# Changing an antibody Fv against a cyanobacterial FHA domain protein

The target is an FHA domain-containing protein from Cyanophyceae: MSQPTQPDSVTQLQAHQPRLVHVRTGTVVQIPRHQNVLLMGKPNDHLPPDINVAVFPDADVVSRIHARLVVQDAQLAIEDMGSTNGTYVNGQRLRPGERCSLQVGDWIALGKEDKVTFLLQQE

The starting Fv, numbered sequentially along its heavy (H:) and light (L:) chains: VH: EVQLVESGGGLVQPGGSLRLSCAASGFTLSYAYMHWVRQSPGKGLEWVARILPVIGSTRYADSVKGRFTISADTSKNTAYLQMNSLRAEDTAIYYCSRQQGDSGDGANYWGQGTLVTVSS VL: DIQMTQSPILLSASVGDRVTITCRASQDINNYLAWYQQRTNGSPRLLIYSATNLQSGVPSRFSGSRSGTDFTLTISSLQPEDIADYYCQQRYSSPYTFGAGTKVEIK

Computed backbone of the complex, before any changes:
């Protein structure tokens, strides 16, 4: 399959490649373009995370199987996976099974009190 | 190197308003959890509010909800506490403090405090 | 709200004594407990973070421990400069409540 004729002919998401920035540490988490679903959480024996948040301060407020990012057609959404302390978008707690669309500038908190918070940016 | 300097305290009548400032230097305010903590004369410490400026996320003590607003101006590297509908029990020294960012959970920097007196 | 029950309110001890101050949380707060020192006319100073970790620049005679919801600040050998008020604070869930404080004095 041949490449597009120009560097920016890939999807809109890829041209403005999204990334998560861990607010407290400034650490950049890239969102792989090849996956439609990315699990967020901590190492466990059942569903290992694609985004391992155990590396961040205060990760004990995050469930091992916490949330998932859904990547479809240059759009991002997030869904809580039954976490103990909840998943929050712009301060609003998601209901179980609720899929919330994300925009650049939104922030996501995993667990309580904004202790593990990511800002959605474009590169 | 890190420094926090509070200002804006003073004498005010019940029902009045004041705005406190916390000027920060030696770090970028945007990514720091900033807190206001107060202490009434001869009494203990009471947590008041906190903000994470980069996202504007705020929390308040019940005693001040609806009356106080914490905010930040990242271009001035300054946090604020707008205090409205002041009451005698709001009389206190007000401190701002910064939570540790990368290694732990505690307020590792504090300003000198600014006195707010609410009295007729 | 998480209540922090701090004791004693007043502690009189001699220079060189081992001093302990306790805080009990009304619910599980994991290790989200900080200890502060406040000298007369001074601002609070962080001593211990995350229940057991000594803050940089704090003398090693200070230590923190946790047993469930019971937290202890220990000064292994009290010094004259340790005369101060001491506060615990839970930082697990807002409002981030303080204990009522312990005044430490030399008898």
């Amino acid at each position: 399959m041949s490449q597009p004729t120009q560097p920016d002919s890939v999807t809109q998401l890829q041209a403005h490649q999204p990334r998560l920035v861990h607010v407290r540490t400034g650490t950049v988490v890239q969102i792989p373009r090849h996956q439609n679903v990315l699990l967020m959480g901590k190492p466990n024996d059942h569903l290992p995370p694609d985004i391992n948040v155990a590396v961040f301060p205060d990760a004990d407020v995050v469930s091992r199987i916490h949330a998932r990012l859904v990547v479809q057609d240059a759009q991002l959404a997030i869904e809580d996976m039954g976490s103990t302390n909840g998943t929050y978008v712009n301060g609003q707690r998601l209901r179980p099974g609720e899929r919330c669309s994300l925009q650049v500038g939104d922030w996501i908190a995993l667990g309580k009190e904004d202790k593990v918070t990511f800002l959605l940016q474009q590169e | 190197e890190v420094q926090l300097v509070e200002s804006g305290g003073g004498l005010v009548q019940p029902g009045g308003s004041l705005r406190l400032s916390c000027a920060a230097s030696g770090f970028t305010l945007s990514y720091a959890y900033m807190h206001w903590v107060r202490q009434s004369p001869g009494k203990g410490l009471e947590w008041v509010a906190r903000i994470l400026p980069v996202i504007g996320s705020t929390r308040y003590a019940d005693s001040v909800k609806g009356r106080f607003t914490i905010s930040a101006d990242t271009s001035k590297n300054t946090a604020y506490l707008q205090m409205n509908s002041l009451r005698a029990e709001d009389t206190a020294i007000y401190y701002c403090s910064r939570q540790q960012g990368d290694s732990g959970d505690g307020a590792n920097y504090w300003g000198q405090g600014t006195l707010v007196t609410v009295s007729s | 709200d998480i209540q922090m029950t701090q004791s004693p309110i007043l502690l009189s001890a001699s220079v060189g004594d081992r001093v302990t101050i306790t805080c009990r949380a009304s619910q599980d707060i994991n290790n989200y407990l900080a200890w502060y020192q406040q000298r007369t006319n001074g601002s609070p100073r962080l001593l211990i973070y995350s229940a057991t970790n000594l803050q940089s620049g704090v003398p090693s005679r200070f230590s923190g421990s946790r047993s469930g919801t019971d937290f202890t600040l220990t000064i292994s050998s009290l010094q004259p400069e340790d005369i101060a008020d001491y506060y615990c604070q839970q930082r697990y869930s807002s409002p981030y409540t303080f204990g009522a404080g312990t005044k430490v004095e030399i008898k």

Every structure here, and every verdict on binding, is computed rather than measured.

## Round 1

L:N30 hydrogen-bonds to target D60, and L:Y92 rests against target K112. What does L:N30→R + L:Y92→E do?

Prediction: Computed binding goes down, and the starting design remains the running best. No reliable pose emerges. Both new charges look complementary on paper, but that may not make up for losing the tyrosine's packing.

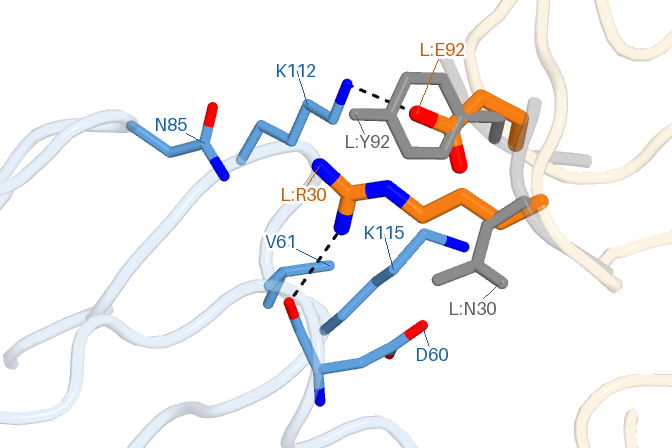
L:Y92→E and L:N30→R near target D60 and K112, with old side chains gray, new ones orange and target residues blue. Only one of the repeated predictions is pictured each time, with dashes for its possible hydrogen bonds; the text follows the consensus of the predictions, so the two can differ.

## Round 2

H:D102 grazes target R24 and P57. L:Y32 hydrogen-bonds to target D58 and D60 and packs against them, V61 and K115. How does H:D102→M + L:Y32→N fare?

Prediction: It scores far below the running best and cannot be placed with confidence. Asparagine lacks tyrosine's reach and flat surface, making L:Y32→N the likelier cause.

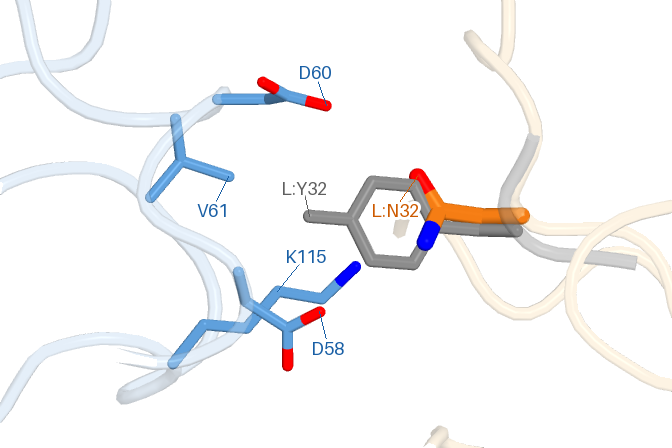
L:Y32→N with target D58, D60, V61 and K115.

## Round 3

H:I55 lies against target W107, while H:Q100 only brushes target R24. What follows from H:I55→G + H:Q100→E?

Prediction: The predicted effect is strongly negative, with no dependable pose. Glycine has no side chain to cover the tryptophan and loosens the backbone, though the glutamate may share the blame.

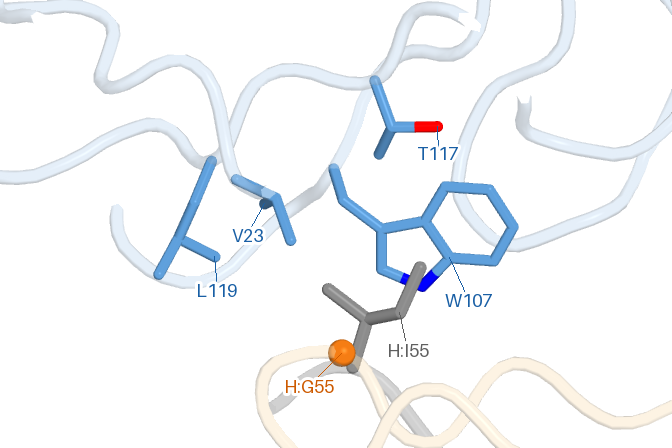
H:I55→G, overlaid on the earlier pose, with target V23, W107, T117 and L119.

## Round 4

L:N30 donates a hydrogen bond to target D60. What happens with L:N30→S alone?

Prediction: Computed binding holds about level, and the running best stays. Serine makes the same bond, suggesting that a small donor is enough here.

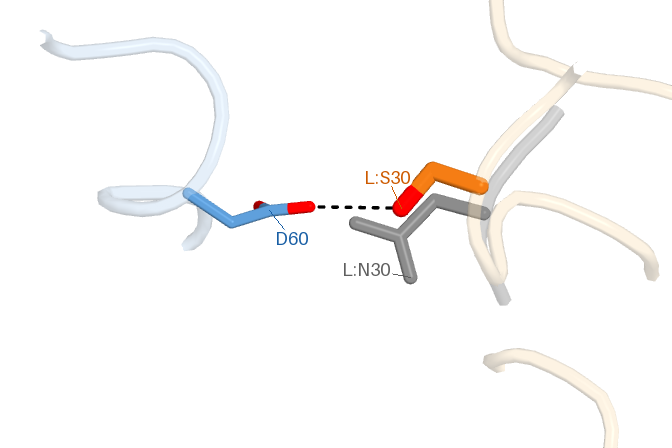
L:N30→S beside target D60.

## Round 5

In CDR-H1, H:Y31 packs against target V23; in CDR-H3, H:Q99 has slight contact with target R24. Where does H:Y31→N + H:Q99→R lead?

Prediction: Computed binding goes up, and this becomes the running best. H:N31 only skims target V23 and R24, H:R99 finds no lasting partner, and L:S93 loses its hydrogen bond to target E113. These contacts do not explain the gain.

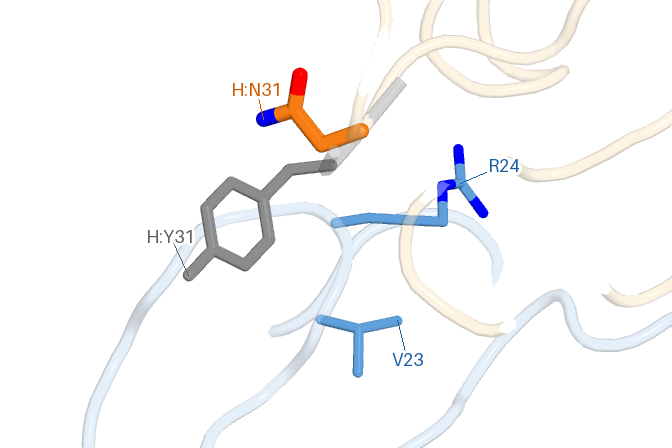
H:Y31→N with target V23 and R24.

## Round 6

L:N30 hydrogen-bonds to target D60, and L:Y96 both hydrogen-bonds to and packs against target E113. What is the effect of L:N30→R + L:Y96→R?

Prediction: The variant scores about even with the running best and is not kept. Each arginine forms a salt bridge with its acidic neighbour. Hydrogen bonds appear elsewhere, but L:Y32 loses its bond to target D58, and L:R96 sits near the positive target K115, so gains and costs may cancel. Since L:R30 is tolerated here, suspicion for round 1 shifts toward L:Y92→E.

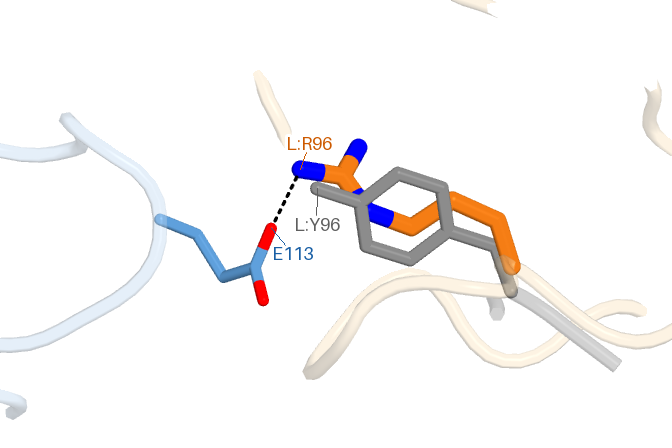
L:Y96→R beside target E113.

## Round 7

H:A32 has no persistent target contact, while L:Y96 meets target E113 through packing and a hydrogen bond. How does H:A32→Y + L:Y96→F compare?

Prediction: It is a better predicted binder, and both changes carry forward. L:F96 keeps the packing without the hydroxyl, L:S93 regains its bond to target E113, and H:S103 bonds to target D58. H:Y32 still makes no steady contact, so it could act indirectly by shaping its loop. Neither change can be credited separately.

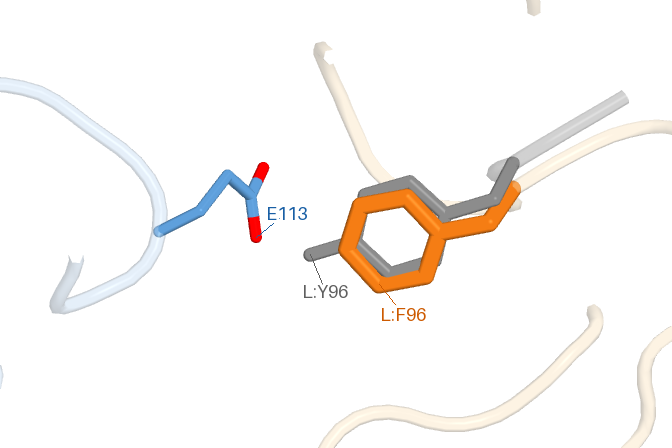
L:Y96→F beside target E113.

## Round 8

H:Y33 packs against target R24 and hydrogen-bonds to the backbone of target D114. What comes of H:Y33→F?

Prediction: The predicted effect is positive, giving a new running best. The hydrogen bond is gone, but the ring now lies against target R24, D114 and K115. Charged side chains also have nonpolar stretches, and a ring with no hydroxyl to accommodate probably fits them more closely.

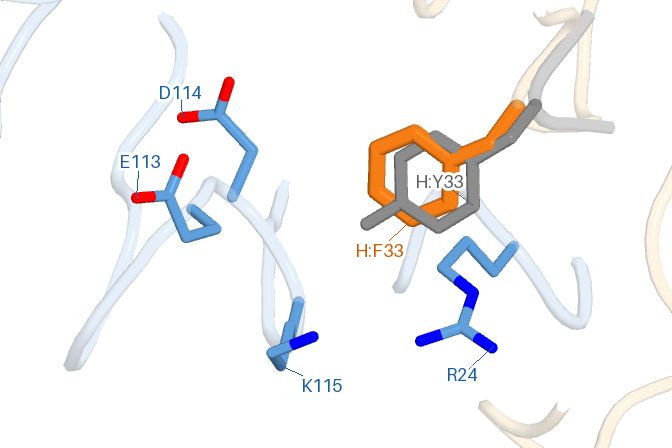
H:Y33→F among target R24, E113, D114 and K115.

## Round 9

H:I55 covers target W107, and L:Y32 engages target D58, D60, V61 and K115. What does H:I55→D + L:Y32→N bring?

Prediction: Computed binding drops sharply, and the pose is uncertain. Aspartate puts a charge where a hydrophobic side chain met the tryptophan, while asparagine removes the light-chain ring. Either could be responsible.

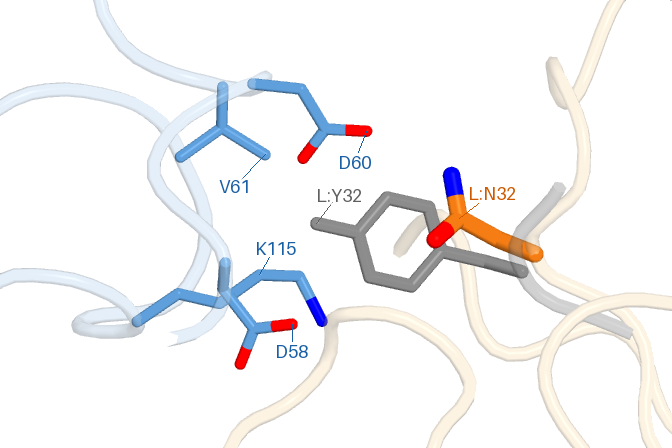
L:Y32→N, overlaid on the earlier pose, with target D58, D60, V61 and K115.

## Round 10

H:R50, in CDR-H2, forms salt bridges with target E113 and D114 and hydrogen-bonds to the E113 backbone. What happens with H:R50→L?

Prediction: This is a much poorer predicted binder, with no trustworthy pose. The single change singles out the arginine as important. Leucine offers neither charge nor a side-chain donor, presumably leaving this acidic loop without a key partner.

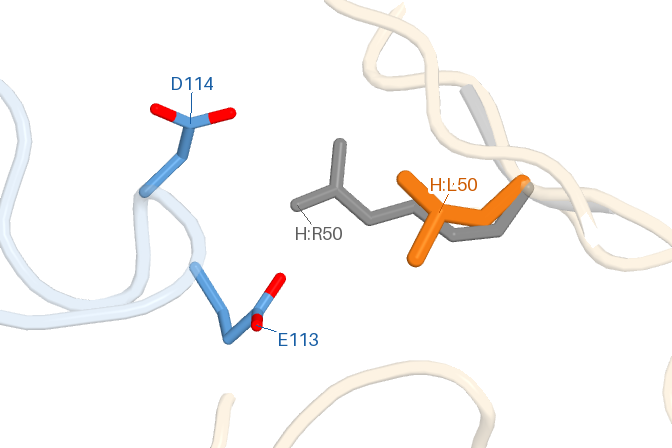
H:R50→L, overlaid on the earlier pose, with target E113 and D114.

## Round 11

L:R91, in CDR-L3, hydrogen-bonds to target K115 through its own backbone. How does L:R91→M fare?

Prediction: It scores above the running best and replaces it. The backbone bond survives, and H:I55 gains packing against target D114. Meanwhile H:R50 loses its salt bridge to target E113, and H:N31 a bond to the target V23 backbone. Removing a positive charge in the region of K115 may help, but the contacts give no clear explanation.

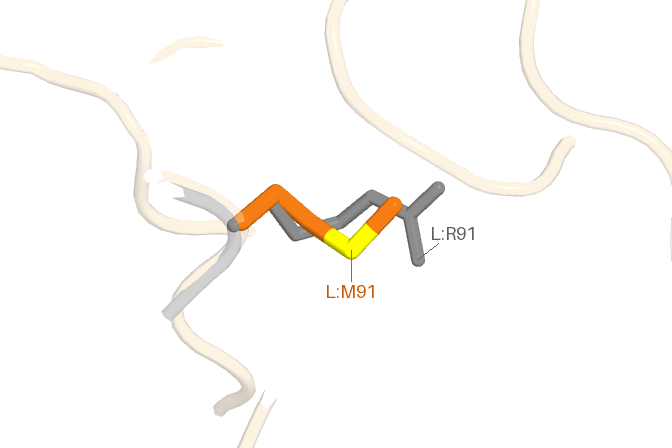
L:R91→M, with no target residue near enough to be drawn.

## Round 12

H:L52 lightly touches target V23, R24 and D114, while L:Y32 sits against target D58, D60, V61 and K115. What follows from H:L52→I + L:Y32→N?

Prediction: The predicted effect is heavily negative, and no convincing pose is found. L:Y32→N has now accompanied a steep fall with three different partners, which implicates it even without a solo test.

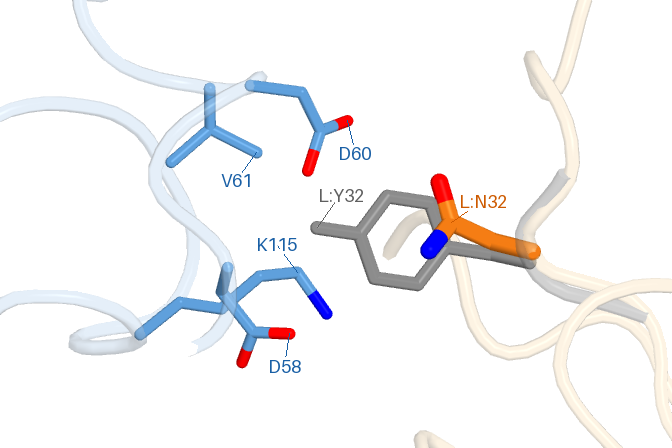
L:Y32→N, overlaid on the earlier pose, with target D58, D60, V61 and K115.

## Round 13

H:N31 skims target V23 and R24. In the running best, H:R99 now forms a salt bridge with target D58, despite lying near the positive target R24 and K115. What does H:N31→D + H:R99→N do?

Prediction: Computed binding goes down. H:D31 makes the same faint contacts, while H:N99 has no stable partner. The lost salt bridge is a plausible cause, although the added negative charge could contribute.

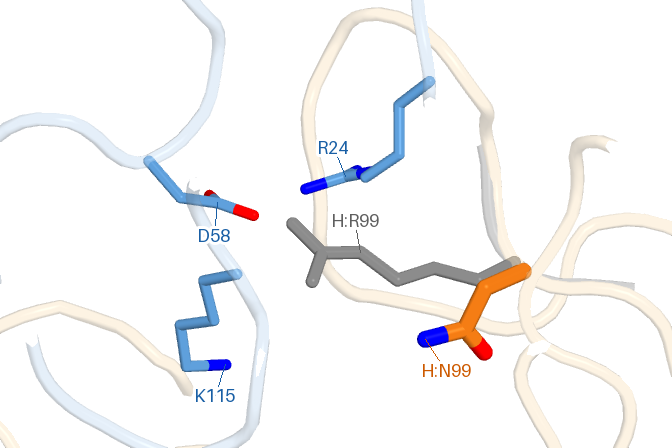
H:R99→N with target R24, D58 and K115.

## Round 14

H:R99 pairs with target D58, and L:Y32 bonds to target D58 and D60 while also packing against V61 and K115. How does H:R99→L + L:Y32→R compare?

Prediction: It scores far below the running best. L:R32 forms salt bridges with both aspartates, but the ring's packing disappears and H:L99 makes no steady contact. The new charge pairs apparently cannot cover the combined loss.

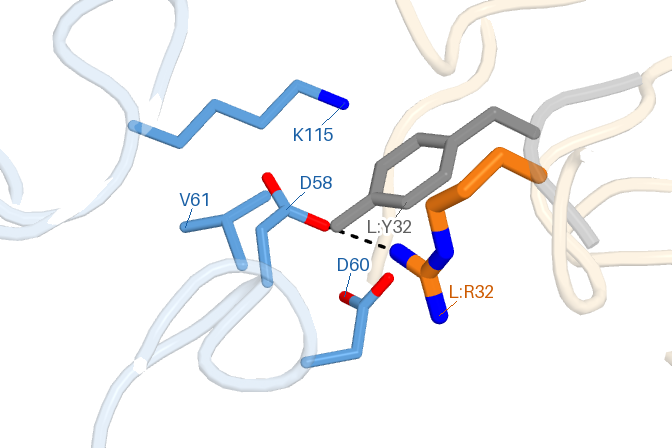
L:Y32→R with target D58, D60, V61 and K115.

## Round 15

H:R99 and L:Y32 both contact target D58, and the tyrosine also reaches D60, V61 and K115. What about H:R99→Q + L:Y32→K?

Prediction: The result is a poorer predicted binder. L:K32 pairs with both aspartates but packs only against D58. H:Q99 just grazes target R24, and the negative H:D105 now lies close to target D58. Lost packing and a less favorable charge balance may both matter.

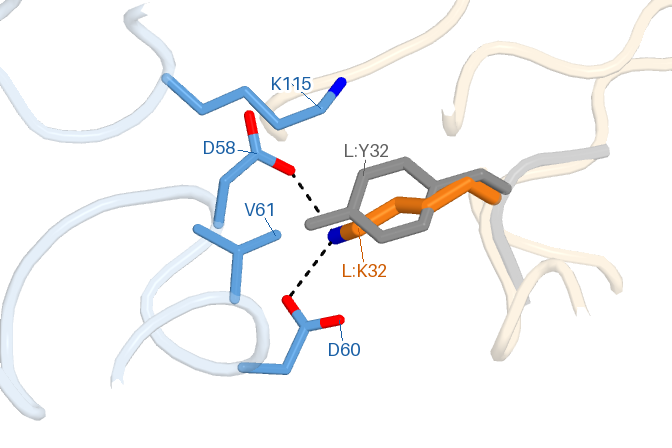
L:Y32→K with target D58, D60, V61 and K115.

## Round 16

H:V54 packs against target V23. What is the effect of H:V54→I?

Prediction: Computed binding is essentially unchanged, so valine stays. Isoleucine makes the same hydrophobic contact, and its extra carbon seems to add little.

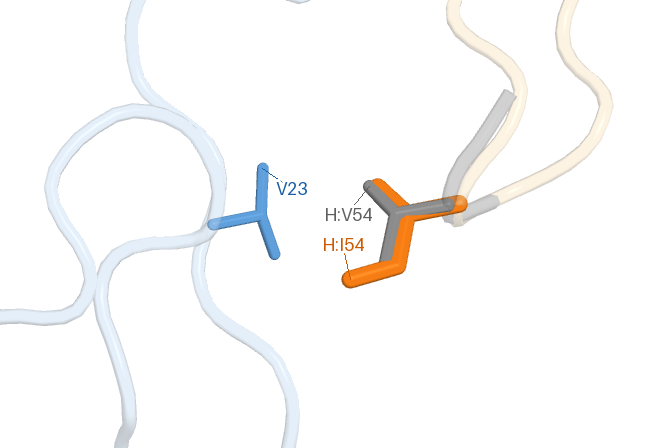
H:V54→I beside target V23.

## Round 17

H:F33 lies against target R24, D114 and K115, while H:L52 has only glancing contact with target V23, R24 and D114. Where does H:F33→M + H:L52→F lead?

Prediction: Computed binding goes down steeply. H:F52 packs against target V23 and R24, and the H:G101 backbone bonds to R24, but H:M33 retains only D114. The ring may be hard to replace at H:33, or too bulky at H:52.

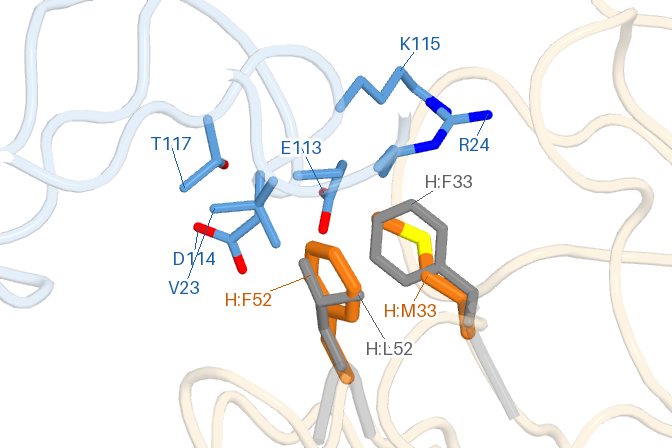
H:F33→M and H:L52→F with target V23, R24, D114 and K115.

## The final design

The best design overall comes from round 11 and carries H:Y31→N + H:A32→Y + H:Y33→F + H:Q99→R + L:R91→M + L:Y96→F. It is a far better predicted binder than the start, with a confidently modelled interface.

Its sequence is: VH: EVQLVESGGGLVQPGGSLRLSCAASGFTLSNYFMHWVRQSPGKGLEWVARILPVIGSTRYADSVKGRFTISADTSKNTAYLQMNSLRAEDTAIYYCSRRQGDSGDGANYWGQGTLVTVSS VL: DIQMTQSPILLSASVGDRVTITCRASQDINNYLAWYQQRTNGSPRLLIYSATNLQSGVPSRFSGSRSGTDFTLTISSLQPEDIADYYCQQMYSSPFTFGAGTKVEIK

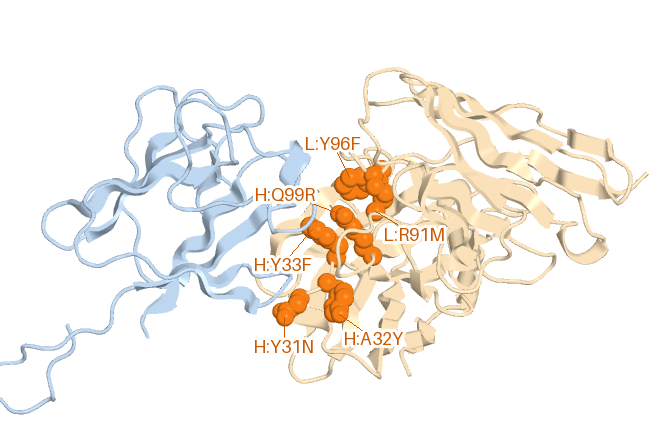
The final complex, with the target pale blue, the binder pale orange and side chains that differ from the start as orange spheres.

## What this target wants

The predictions favor positive charge facing the target's acidic E113 and D114, supplied by H:R50 and H:R59, with hydrogen bonds from H:S57 and L:S94. Avoid leucine at H:50. They also favor arginine at H:99, opposite target D58, though it was only tested alongside other changes.

Aromatic rings appear to suit this charged surface. Phenylalanine is preferred to tyrosine at H:33, against target R24, D114 and K115, and is accepted at L:96, against E113. Keep tyrosine at L:32, where it combines packing with hydrogen bonds to target D58 and D60: every variant replacing it lost predicted binding, always with a second change present. More tentatively, keep L:Y92 against target K112.

The target's nonpolar spots seem to want branched hydrophobic side chains: isoleucine at H:55 on W107, rather than glycine or aspartate, and valine or isoleucine at H:54 on V23. L:30 accepts varied hydrogen-bond donors, and L:91, which bonds through its backbone, is predicted to do better with methionine than arginine.

Above all, the predictions argue against giving up a well-packed ring simply to gain a salt bridge.